Target: Plasmid stabilization protein, from Bacteria (the sequence may be one domain of it).

Target sequence: MPAYKVSITSAAERDIDESVKYICRDNTAAADKWLREILDRIAFLEKFPARAPRIPEFSAVGEDYRHLVFRNHRIVFRIKGKAVIVMRVVHSARLLELDEHRE

Starting nanobody: QVQLVESGGGLVQAGGSLRLSCAASGSTSSIFSTGWYRQAPGKQRDFLAVIFNSGNTLYADSVKGRFTISRDNAKNTAYLQMNSLKVEDTAVYYCAARVLSSYSSEYWGQGTQVTVSS

A model of the two together, with the target as the first chain:
Amino acid sequence: MPAYKVSITSAAERDIDESVKYICRDNTAAADKWLREILDRIAFLEKFPARAPRIPEFSAVGEDYRHLVFRNHRIVFRIKGKAVIVMRVVHSARLLELDEHRE
Amino acid sequence: QVQLVESGGGLVQAGGSLRLSCAASGSTSSIFSTGWYRQAPGKQRDFLAVIFNSGNTLYADSVKGRFTISRDNAKNTAYLQMNSLKVEDTAVYYCAARVLSSYSSEYWGQGTQVTVSS
Repeated sequence: MPAYKVSITSAAERDIDESVKYICRDNTAAADKWLREILDRIAFLEKFPARAPRIPEFSAVGEDYRHLVFRNHRIVFRIKGKAVIVMRVVHSARLLELDEHRE
Repeated sequence: QVQLVESGGGLVQAGGSLRLSCAASGSTSSIFSTGWYRQAPGKQRDFLAVIFNSGNTLYADSVKGRFTISRDNAKNTAYLQMNSLKVEDTAVYYCAARVLSSYSSEYWGQGTQVTVSS
């Protein structure tokens, strides 16, 4: 099967930074493990990104937005051709707001 | 498919500085991030810093303000500038590259010893 090319936006990188910093306050080993595992899950989107459910709020705008929940975080990404673009990585209990002008 | 070689370790007095290098070879275009870690004998491996392909950086609180991660893309080399070194910074320092691929997501160097004497 053809592989997708996965990339991460600056907003998603900042999200990861905030989560790592939060976890690091109490446990640097846990922060390192979380970082490795979140990046592994993001990298897996190379194979089957369309198996993840669509985000209903954004499906009607002509963009293919999807999400995965992993380790109490929500990985929000879109599929554009053979590209997977990770848009946000937010705590799963938080309200989801997407800035469509950020790429 | 990515090989990493650390260099720049050694013996340094407390308050001193060292710059570590992590030279990458192989399929380097697939690298998403490069990070620095350390492990003292009998302790868990500690996260120190990471630089993402975008140029964004993250630091552990324990080294923020003293350590700076940077990258030279032409040389496929990441650096860790370590200033104001303390005896507790003594450890084997490792770099790791993470790639966005389901086949293998991370590669590690063999480590370089940093020893800080009082």

Everything here is computed: the structures are models, and each outcome is decided by an interface score from a structure prediction model, not by an assay.

## Candidate 1: S54K/S101V/E106Q

Should I expect S54K/S101V/E106Q, made on the starting nanobody, to leave binding to the target intact, or change it?

Prediction: Change it, for the worse. The starting design remains the current lead. In it, the binder's Ser54 (CDR2) hydrogen-bonds to target Glu13, Glu106 (CDR3) rests on target Arg36, and Ser101 (CDR3) only grazes Ala43 and Glu46. The model finds no placement of the candidate that it trusts, so the new contacts can't be read. One possible reason is that E106Q removes a negative charge beside a positive arginine, but three substitutions came together and none can be singled out.

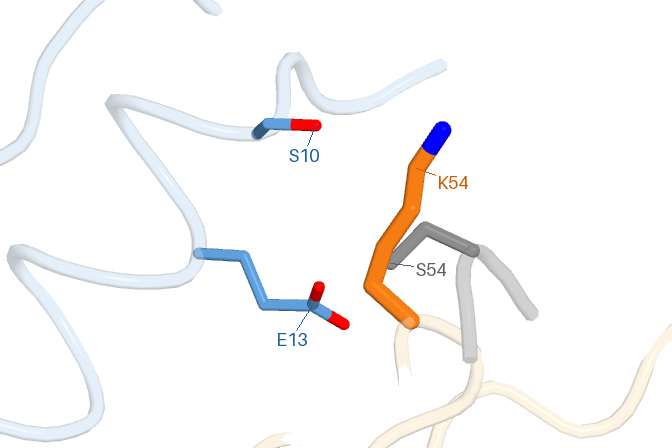
Close-up of S54K near target Ser10 and Glu13, with the old side chain gray, the new one orange and the target's residues blue. Throughout, dashed lines are the polar contacts of just the one model drawn; a bond that most other predictions lack is treated as absent in the text.

## Candidate 2: S101W/S102Q/Y103W

Can you tell me whether the S101W/S102Q/Y103W variant is better, worse, or the same as the current lead for binding the target?

Prediction: Worse. The lead is unchanged. All three positions are neighbors in CDR3. In the lead, the backbone of Ser102 hydrogen-bonds to target Glu46 and its side chain lies against Lys47, while Ser101 touches the target only lightly and Tyr103 has no steady contact. The candidate's pose is too uncertain to show what replaces these. Two large tryptophans and a longer glutamine may simply be too bulky for this stretch, though the trial can't say which matters.

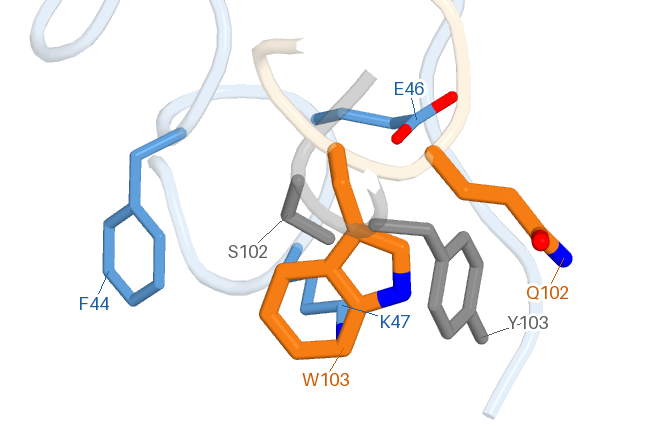
Close-up of S102Q and Y103W, laid onto the earlier design's pose, near target Phe44, Glu46 and Lys47.

## Candidate 3: N56V/L58D/S102D

Tell me if N56V/L58D/S102D compromises binding.

Prediction: Yes, binding is compromised. The lead stays as it was. The binder's Leu58 (CDR2) packs against target Asp17 and Val20, Asn56 (CDR2) has no steady partner, and Ser102 (CDR3) sits by Glu46 and Lys47. Again the model offers no dependable pose for the variant. A plausible reason is charge: L58D brings a negative group toward Asp17, and S102D brings another toward Glu46. How the blame divides is unknown.

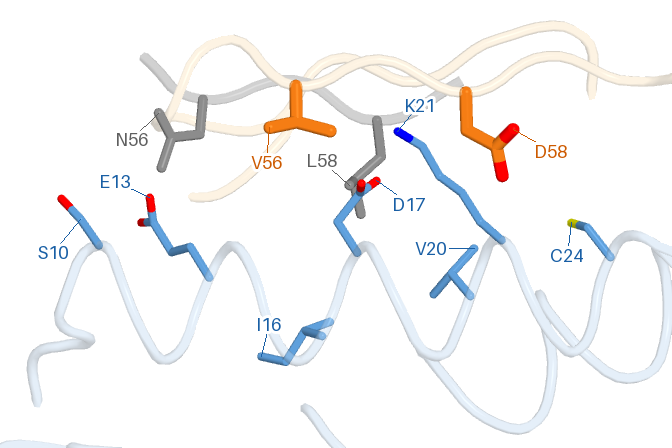
Close-up of N56V and L58D near target Ser10, Glu13, Ile16, Asp17, Val20, Lys21 and Cys24.

## Candidate 4: F32L

Is F32L bad news for binding?

Prediction: No, it's neutral news. The substitution is not carried forward. Phe32 (CDR1) lies against target Ile8 and Leu39; Leu32 keeps Ile8 but loses Leu39. Elsewhere, Ser54 and Ser102 lose their hydrogen bonds to Glu13 and Glu46, while Asn56 gains contact with Asp17. Leucine is still greasy, which may preserve enough of the contact, but the listed losses would suggest a decline that the prediction doesn't show.

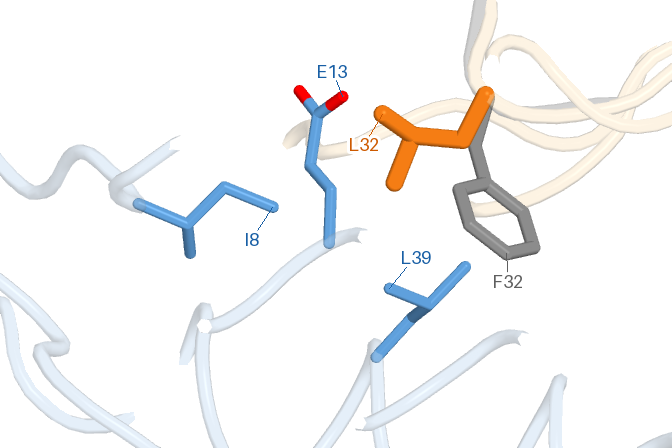
Close-up of F32L near target Ile8, Glu13 and Leu39, with the old binder laid onto the new pose.

## Candidate 5: Y103K

Does Y103K compromise binding relative to the current lead?

Prediction: No, it matches it. The lead is kept without the substitution. Tyr103 (CDR3) has no steady contact with the target, and Lys103 only brushes Glu46. The charges are opposite, but so slight a touch probably adds little. The hydrogen bond from Ser54 to target Glu13 disappears in this model, with no visible cost to the outcome.

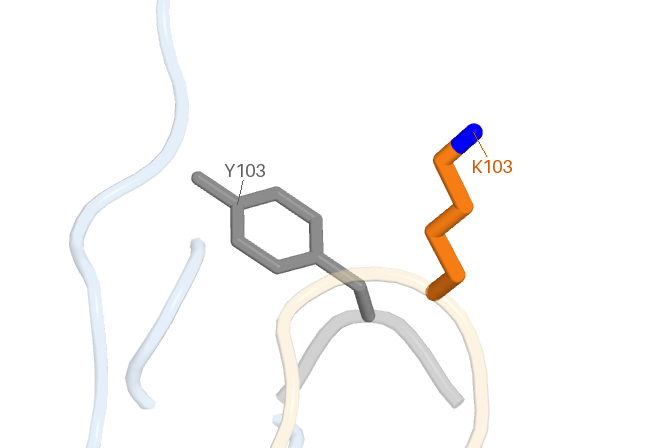
Close-up of Y103K, with the old binder laid onto the new pose and no target residue close enough to be drawn.

## Candidate 6: F52E/N56S/L100M

Should I expect F52E/N56S/L100M to leave binding to the target intact, or change it?

Prediction: Leave it intact. None of the three is carried forward. In CDR2, Phe52 lightly touches target Glu13 and Ile16; Glu52 instead sits near Asp17, a like charge. Ser56 gains a hydrogen bond to that same Asp17. In CDR3, residue 100 trades Ala43 for Ile8 and Ile42 as leucine becomes methionine. The whole pose shifts, so gains and losses may offset one another, but the trial can't separate them.

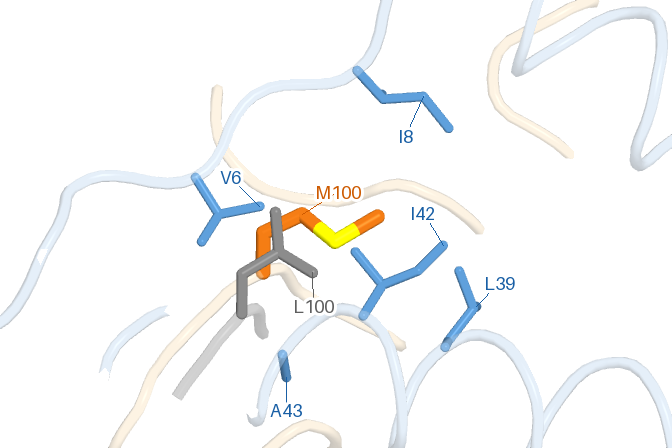
Close-up of L100M near target Val6, Ile8, Leu39, Ile42 and Ala43.

## Candidate 7: F32Y/L58V/V99T

Can you tell me whether the F32Y/L58V/V99T variant is better, worse, or the same as the current lead for binding the target?

Prediction: Better. All three substitutions are carried into the new lead. Tyr32 (CDR1) still packs on target Ile8 and adds a hydrogen bond to Glu13, in exchange for Leu39. Val58 (CDR2) keeps Leu58's contacts with Asp17 and Val20. Thr99 (CDR3) drops a faint touch on Ala43. Nearby, the binder's Arg98 forms a salt bridge with Asp40. Tyrosine's mix of ring and polar group may suit a site with both greasy and acidic residues, but the gain belongs to the set.

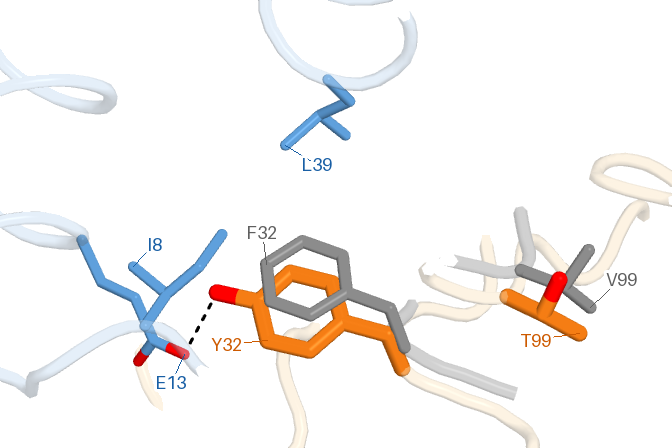
Close-up of F32Y and V99T near target Ile8, Glu13 and Leu39.

## Candidate 8: S102A

Tell me if S102A compromises binding.

Prediction: It doesn't; it strengthens it, and by a large margin. Ala102 joins the lead. Ser102 (CDR3) makes hydrogen bonds to target Glu46 through both its backbone and its side chain, and packs on Phe44. Alanine gives up the side-chain bond, keeps the backbone one, and packs on Phe44, Glu46 and Lys47. This is a single substitution, so the gain is its own. The likely reason is that a small, nonpolar side chain fits this close contact better than a polar one.

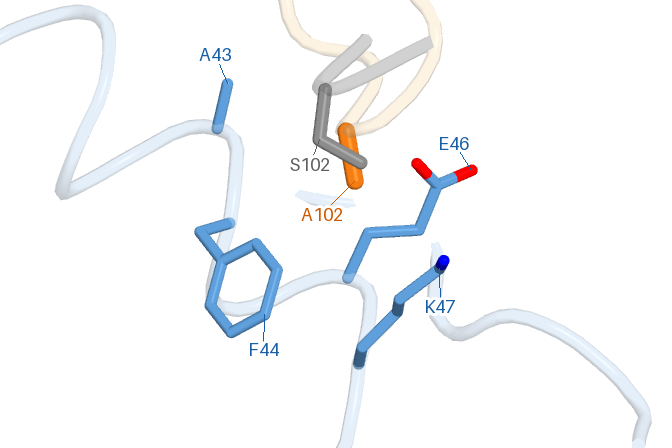
Close-up of S102A near target Ala43, Phe44, Glu46 and Lys47.

## Candidate 9: F52L/N56V/R98H

Is F52L/N56V/R98H bad news for binding?

Prediction: No, good news: binding rises. All three are carried forward. In CDR2, residue 52 moves from target Glu13 to Leu35 as phenylalanine becomes leucine, and residue 56 swaps its contacts with Glu13 for Asp17 and Lys21. In CDR3, His98 gives up Arg98's salt bridge with Asp40 and rests on Arg36. The pose shifts, and Tyr32 now also reaches Ile16 and Leu39. Placing leucine against leucine is a sensible greasy match, but the three effects can't be told apart.

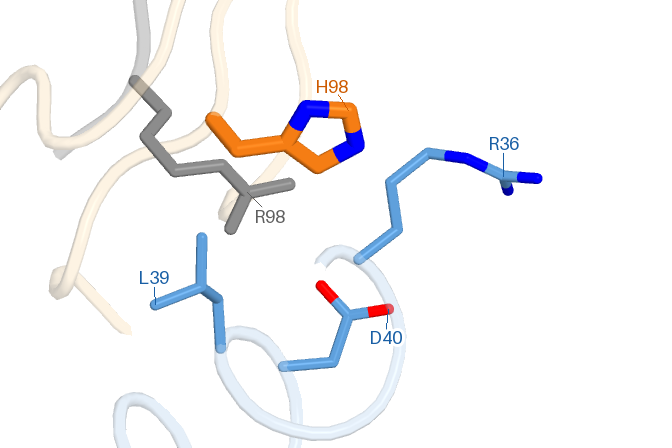
Close-up of R98H near target Arg36, Leu39 and Asp40.

## Candidate 10: L52G

Does L52G compromise binding relative to the current lead?

Prediction: Yes, it compromises it. The lead keeps Leu52. That CDR2 leucine packs on target Leu35, whereas glycine, with no side chain to offer, has no steady contact. Tyr32 also loses Ile16, and Ala102 loses its packing on Glu46. Because only one residue changed, the drop points to the leucine side chain itself, most likely through its lost greasy contact.

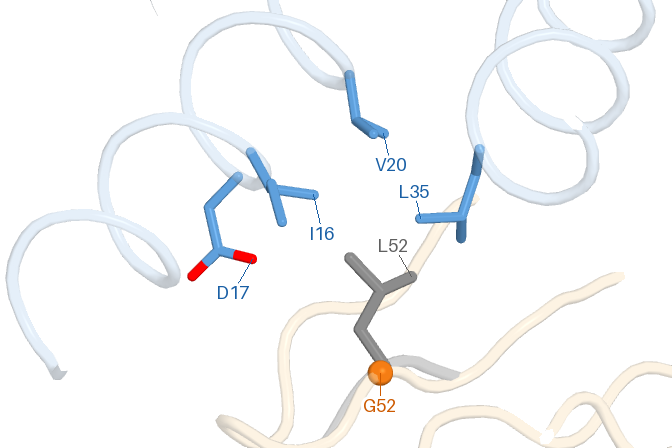
Close-up of L52G near target Ile16, Asp17, Val20 and Leu35.

## Candidate 11: Y32F/V56N/V58F

Should I expect Y32F/V56N/V58F to leave binding to the target intact, or change it?

Prediction: Leave it intact. The lead is retained. Phe32 (CDR1) touches the same four target residues as Tyr32: Ile8, Glu13, Ile16 and Leu39. In CDR2, Asn56 only skims Asp17, Val20 and Lys21, while Phe58 spreads over more of the target, including Val20, Cys24 and Leu35. The larger greasy surface at 58 may make up for weaker contact at 56, though that remains a guess.

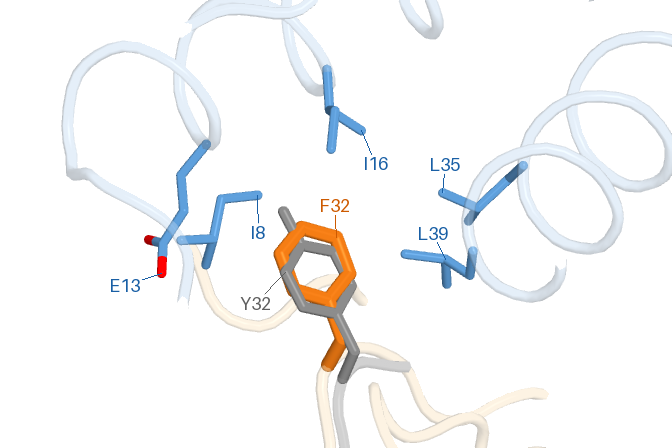
Close-up of Y32F near target Ile8, Glu13, Ile16, Leu35 and Leu39.

## Candidate 12: L52N/S54K/S101I

Can you tell me whether the L52N/S54K/S101I variant is better, worse, or the same as the current lead for binding the target?

Prediction: Worse, and far worse. Nothing is carried forward. In the lead, Leu52 packs on target Leu35, and Ser54, also in CDR2, touches Glu13 and hydrogen-bonds to Asp17. Ser101 (CDR3) makes only light contact. The model can't place this candidate with confidence. Putting a polar asparagine where leucine meets leucine is a likely part of the problem, but the trial doesn't isolate it.

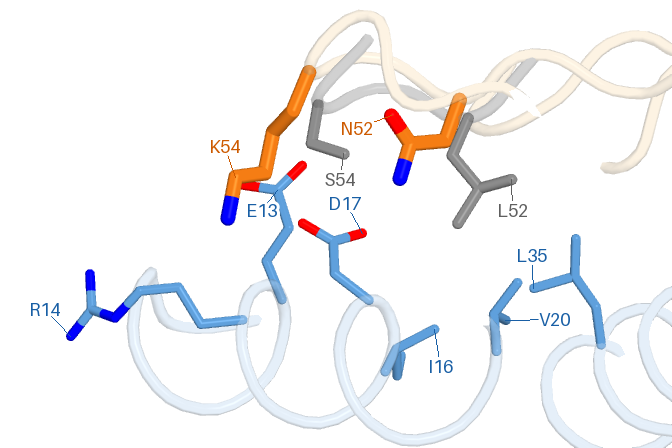
Close-up of L52N and S54K, laid onto the earlier design's pose, near target Glu13, Arg14, Ile16, Asp17, Val20 and Leu35.

## Candidate 13: S101T

Tell me if S101T compromises binding.

Prediction: No, binding is intact. The lead still carries Ser101. Before and after, residue 101 (CDR3) lightly touches target Ala43 and Glu46. Serine and threonine are both small and carry a hydroxyl, so such a modest swap at the edge of the contact plausibly changes little.

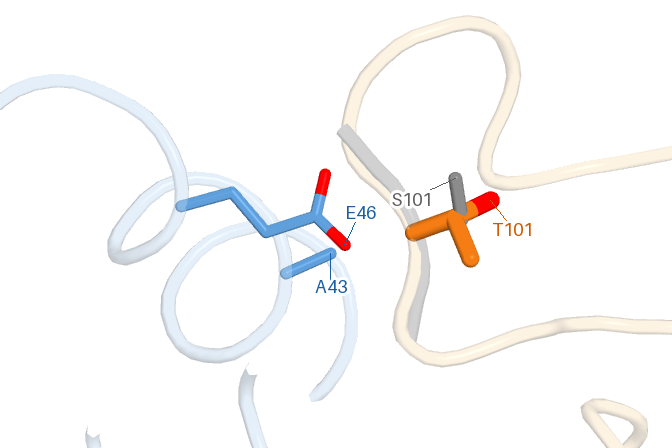
Close-up of S101T near target Ala43 and Glu46.

## Candidate 14: H98D/L100F/S101D

Is H98D/L100F/S101D bad news for binding?

Prediction: Yes, binding suffers, and heavily. The lead stands. All three changes are in CDR3. Asp98 forms a salt bridge with target Arg36, where His98 only packed, and the binder's Glu106 gains one too. Phe100 keeps Ile8 but trades Ile42 for Leu39, and Asp101 still only grazes Ala43 and Glu46. Asn53 loses its hydrogen bond to Glu13. On paper the contacts look richer, so they don't explain the fall.

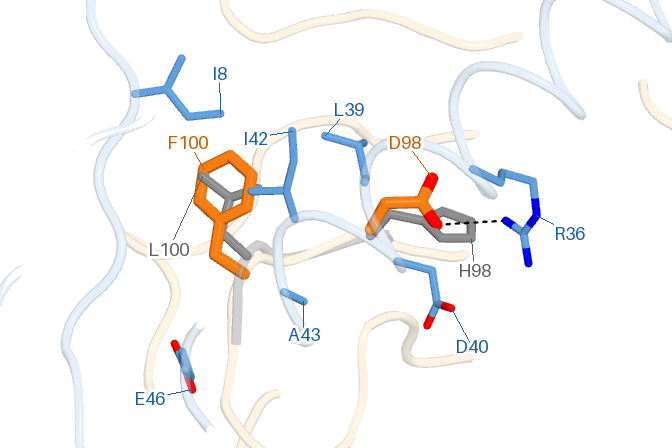
Close-up of H98D and L100F near target Ile8, Arg36, Leu39, Asp40, Ile42, Ala43 and Glu46.

## Candidate 15: Y32H/V50F/L52I

Does Y32H/V50F/L52I compromise binding relative to the current lead?

Prediction: Yes, it compromises it badly. The lead is unchanged. His32 (CDR1) keeps target Glu13 and Leu39 but loses Ile8 and Ile16. In CDR2, Phe50 packs on four residues that include Val20 and Leu35, and Ile52 holds Leu35 while adding Val20. Histidine is more polar than tyrosine and may suit the greasy part of the site less well, but the shared result can't be pinned on it.

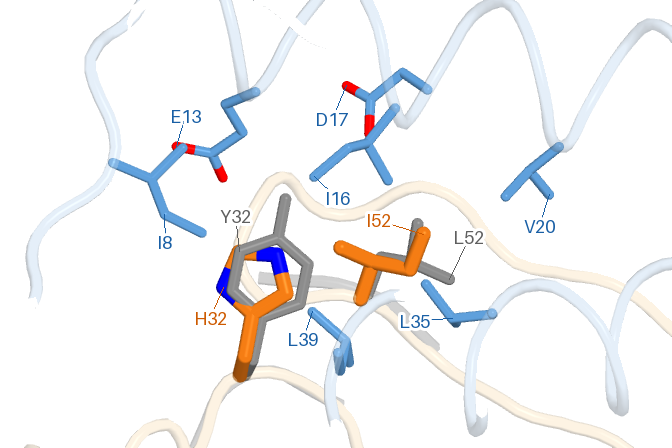
Close-up of Y32H and L52I near target Ile8, Glu13, Ile16, Asp17, Val20, Leu35 and Leu39.

## Candidate 16: V58I/Y59R/S105P

Should I expect V58I/Y59R/S105P to leave binding to the target intact, or change it?

Prediction: Leave it intact. The lead does not take up these substitutions. Ile58 (CDR2) keeps Val58's contacts with target Cys24 and Thr28 and adds Val20. Arg59 brushes Thr28 just as Tyr59 does. Pro105 (CDR3) loses Ser105's hydrogen bond to Asp40. A little more greasy contact at 58 may balance that loss.

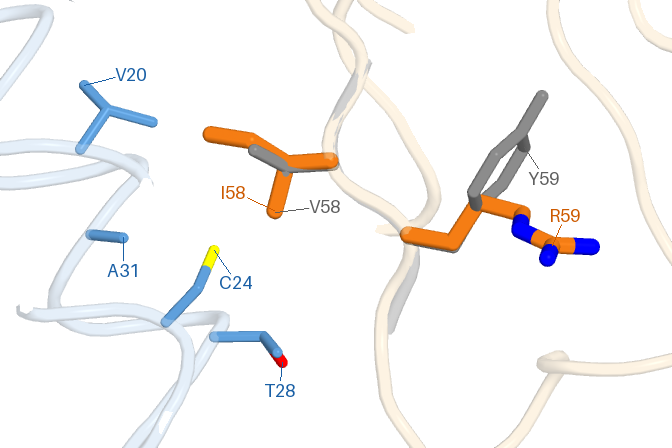
Close-up of V58I and Y59R near target Val20, Cys24, Thr28 and Ala31.

## Candidate 17: S54E

Can you tell me whether the S54E variant is better, worse, or the same as the current lead for binding the target?

Prediction: Worse, by a wide margin. Ser54 (CDR2) packs on target Glu13 and hydrogen-bonds to Asp17. Glu54 still touches Glu13, but now as one negative charge against another, and the bond to Asp17 is gone. With a single substitution, the loss is its own, and charge repulsion is the likely cause.

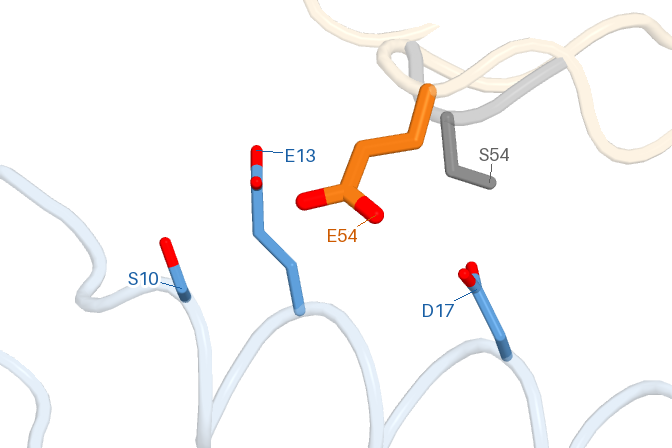
Close-up of S54E near target Ser10, Glu13 and Asp17.

## The final lead

The best design is therefore the lead from candidate 9, which carries F32Y/F52L/N56V/L58V/R98H/V99T/S102A. It is predicted to bind far better than the starting nanobody.

Final nanobody: QVQLVESGGGLVQAGGSLRLSCAASGSTSSIYSTGWYRQAPGKQRDFLAVILNSGVTVYADSVKGRFTISRDNAKNTAYLQMNSLKVEDTAVYYCAAHTLSAYSSEYWGQGTQVTVSS

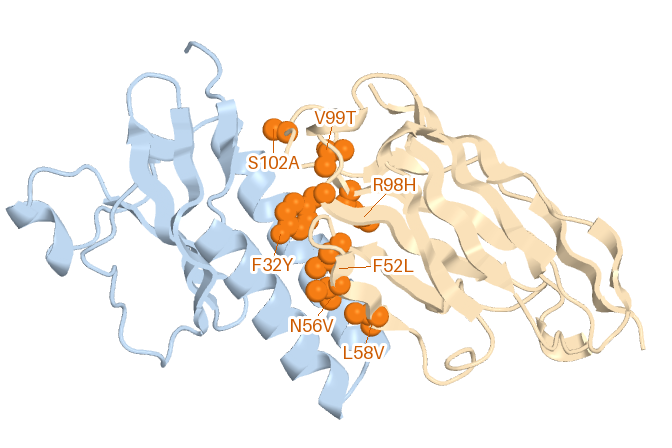
The whole final complex, with the target pale blue, the binder pale orange and the side chains that differ from the start shown as orange spheres.

## What this target wants from a binder

The predictions favor a greasy core with small or polar residues around it. At 32, an aromatic Phe or Tyr serves well against target Ile8 and Leu39; Leu is tolerated, and His appears only in a failed set. At 52, leucine against Leu35 is the clearest need, since glycine alone weakens the design. At 58, keep a greasy residue: Val, Ile and Phe all appear in sets that hold up, while Asp appears in one that fails.

At 102, choose alanine, the clearest single gain; Gln and Asp appear only in losing sets. At 54, keep serine. Glutamate is clearly unfavorable beside Glu13 and Asp17, and lysine also sits in two losing sets, so an opposite charge is no safe remedy.

Other positions are looser. Residue 56 tolerates several side chains, 103 accepts lysine, and 101 accepts threonine, though its larger or charged replacements all fall in losing sets. At 98, histidine belongs to a winning set and aspartate to a losing one, despite its salt bridge.

Above all, avoid adding negative charge near the target's acidic Glu13 and Asp17, and don't judge a design by counting new contacts.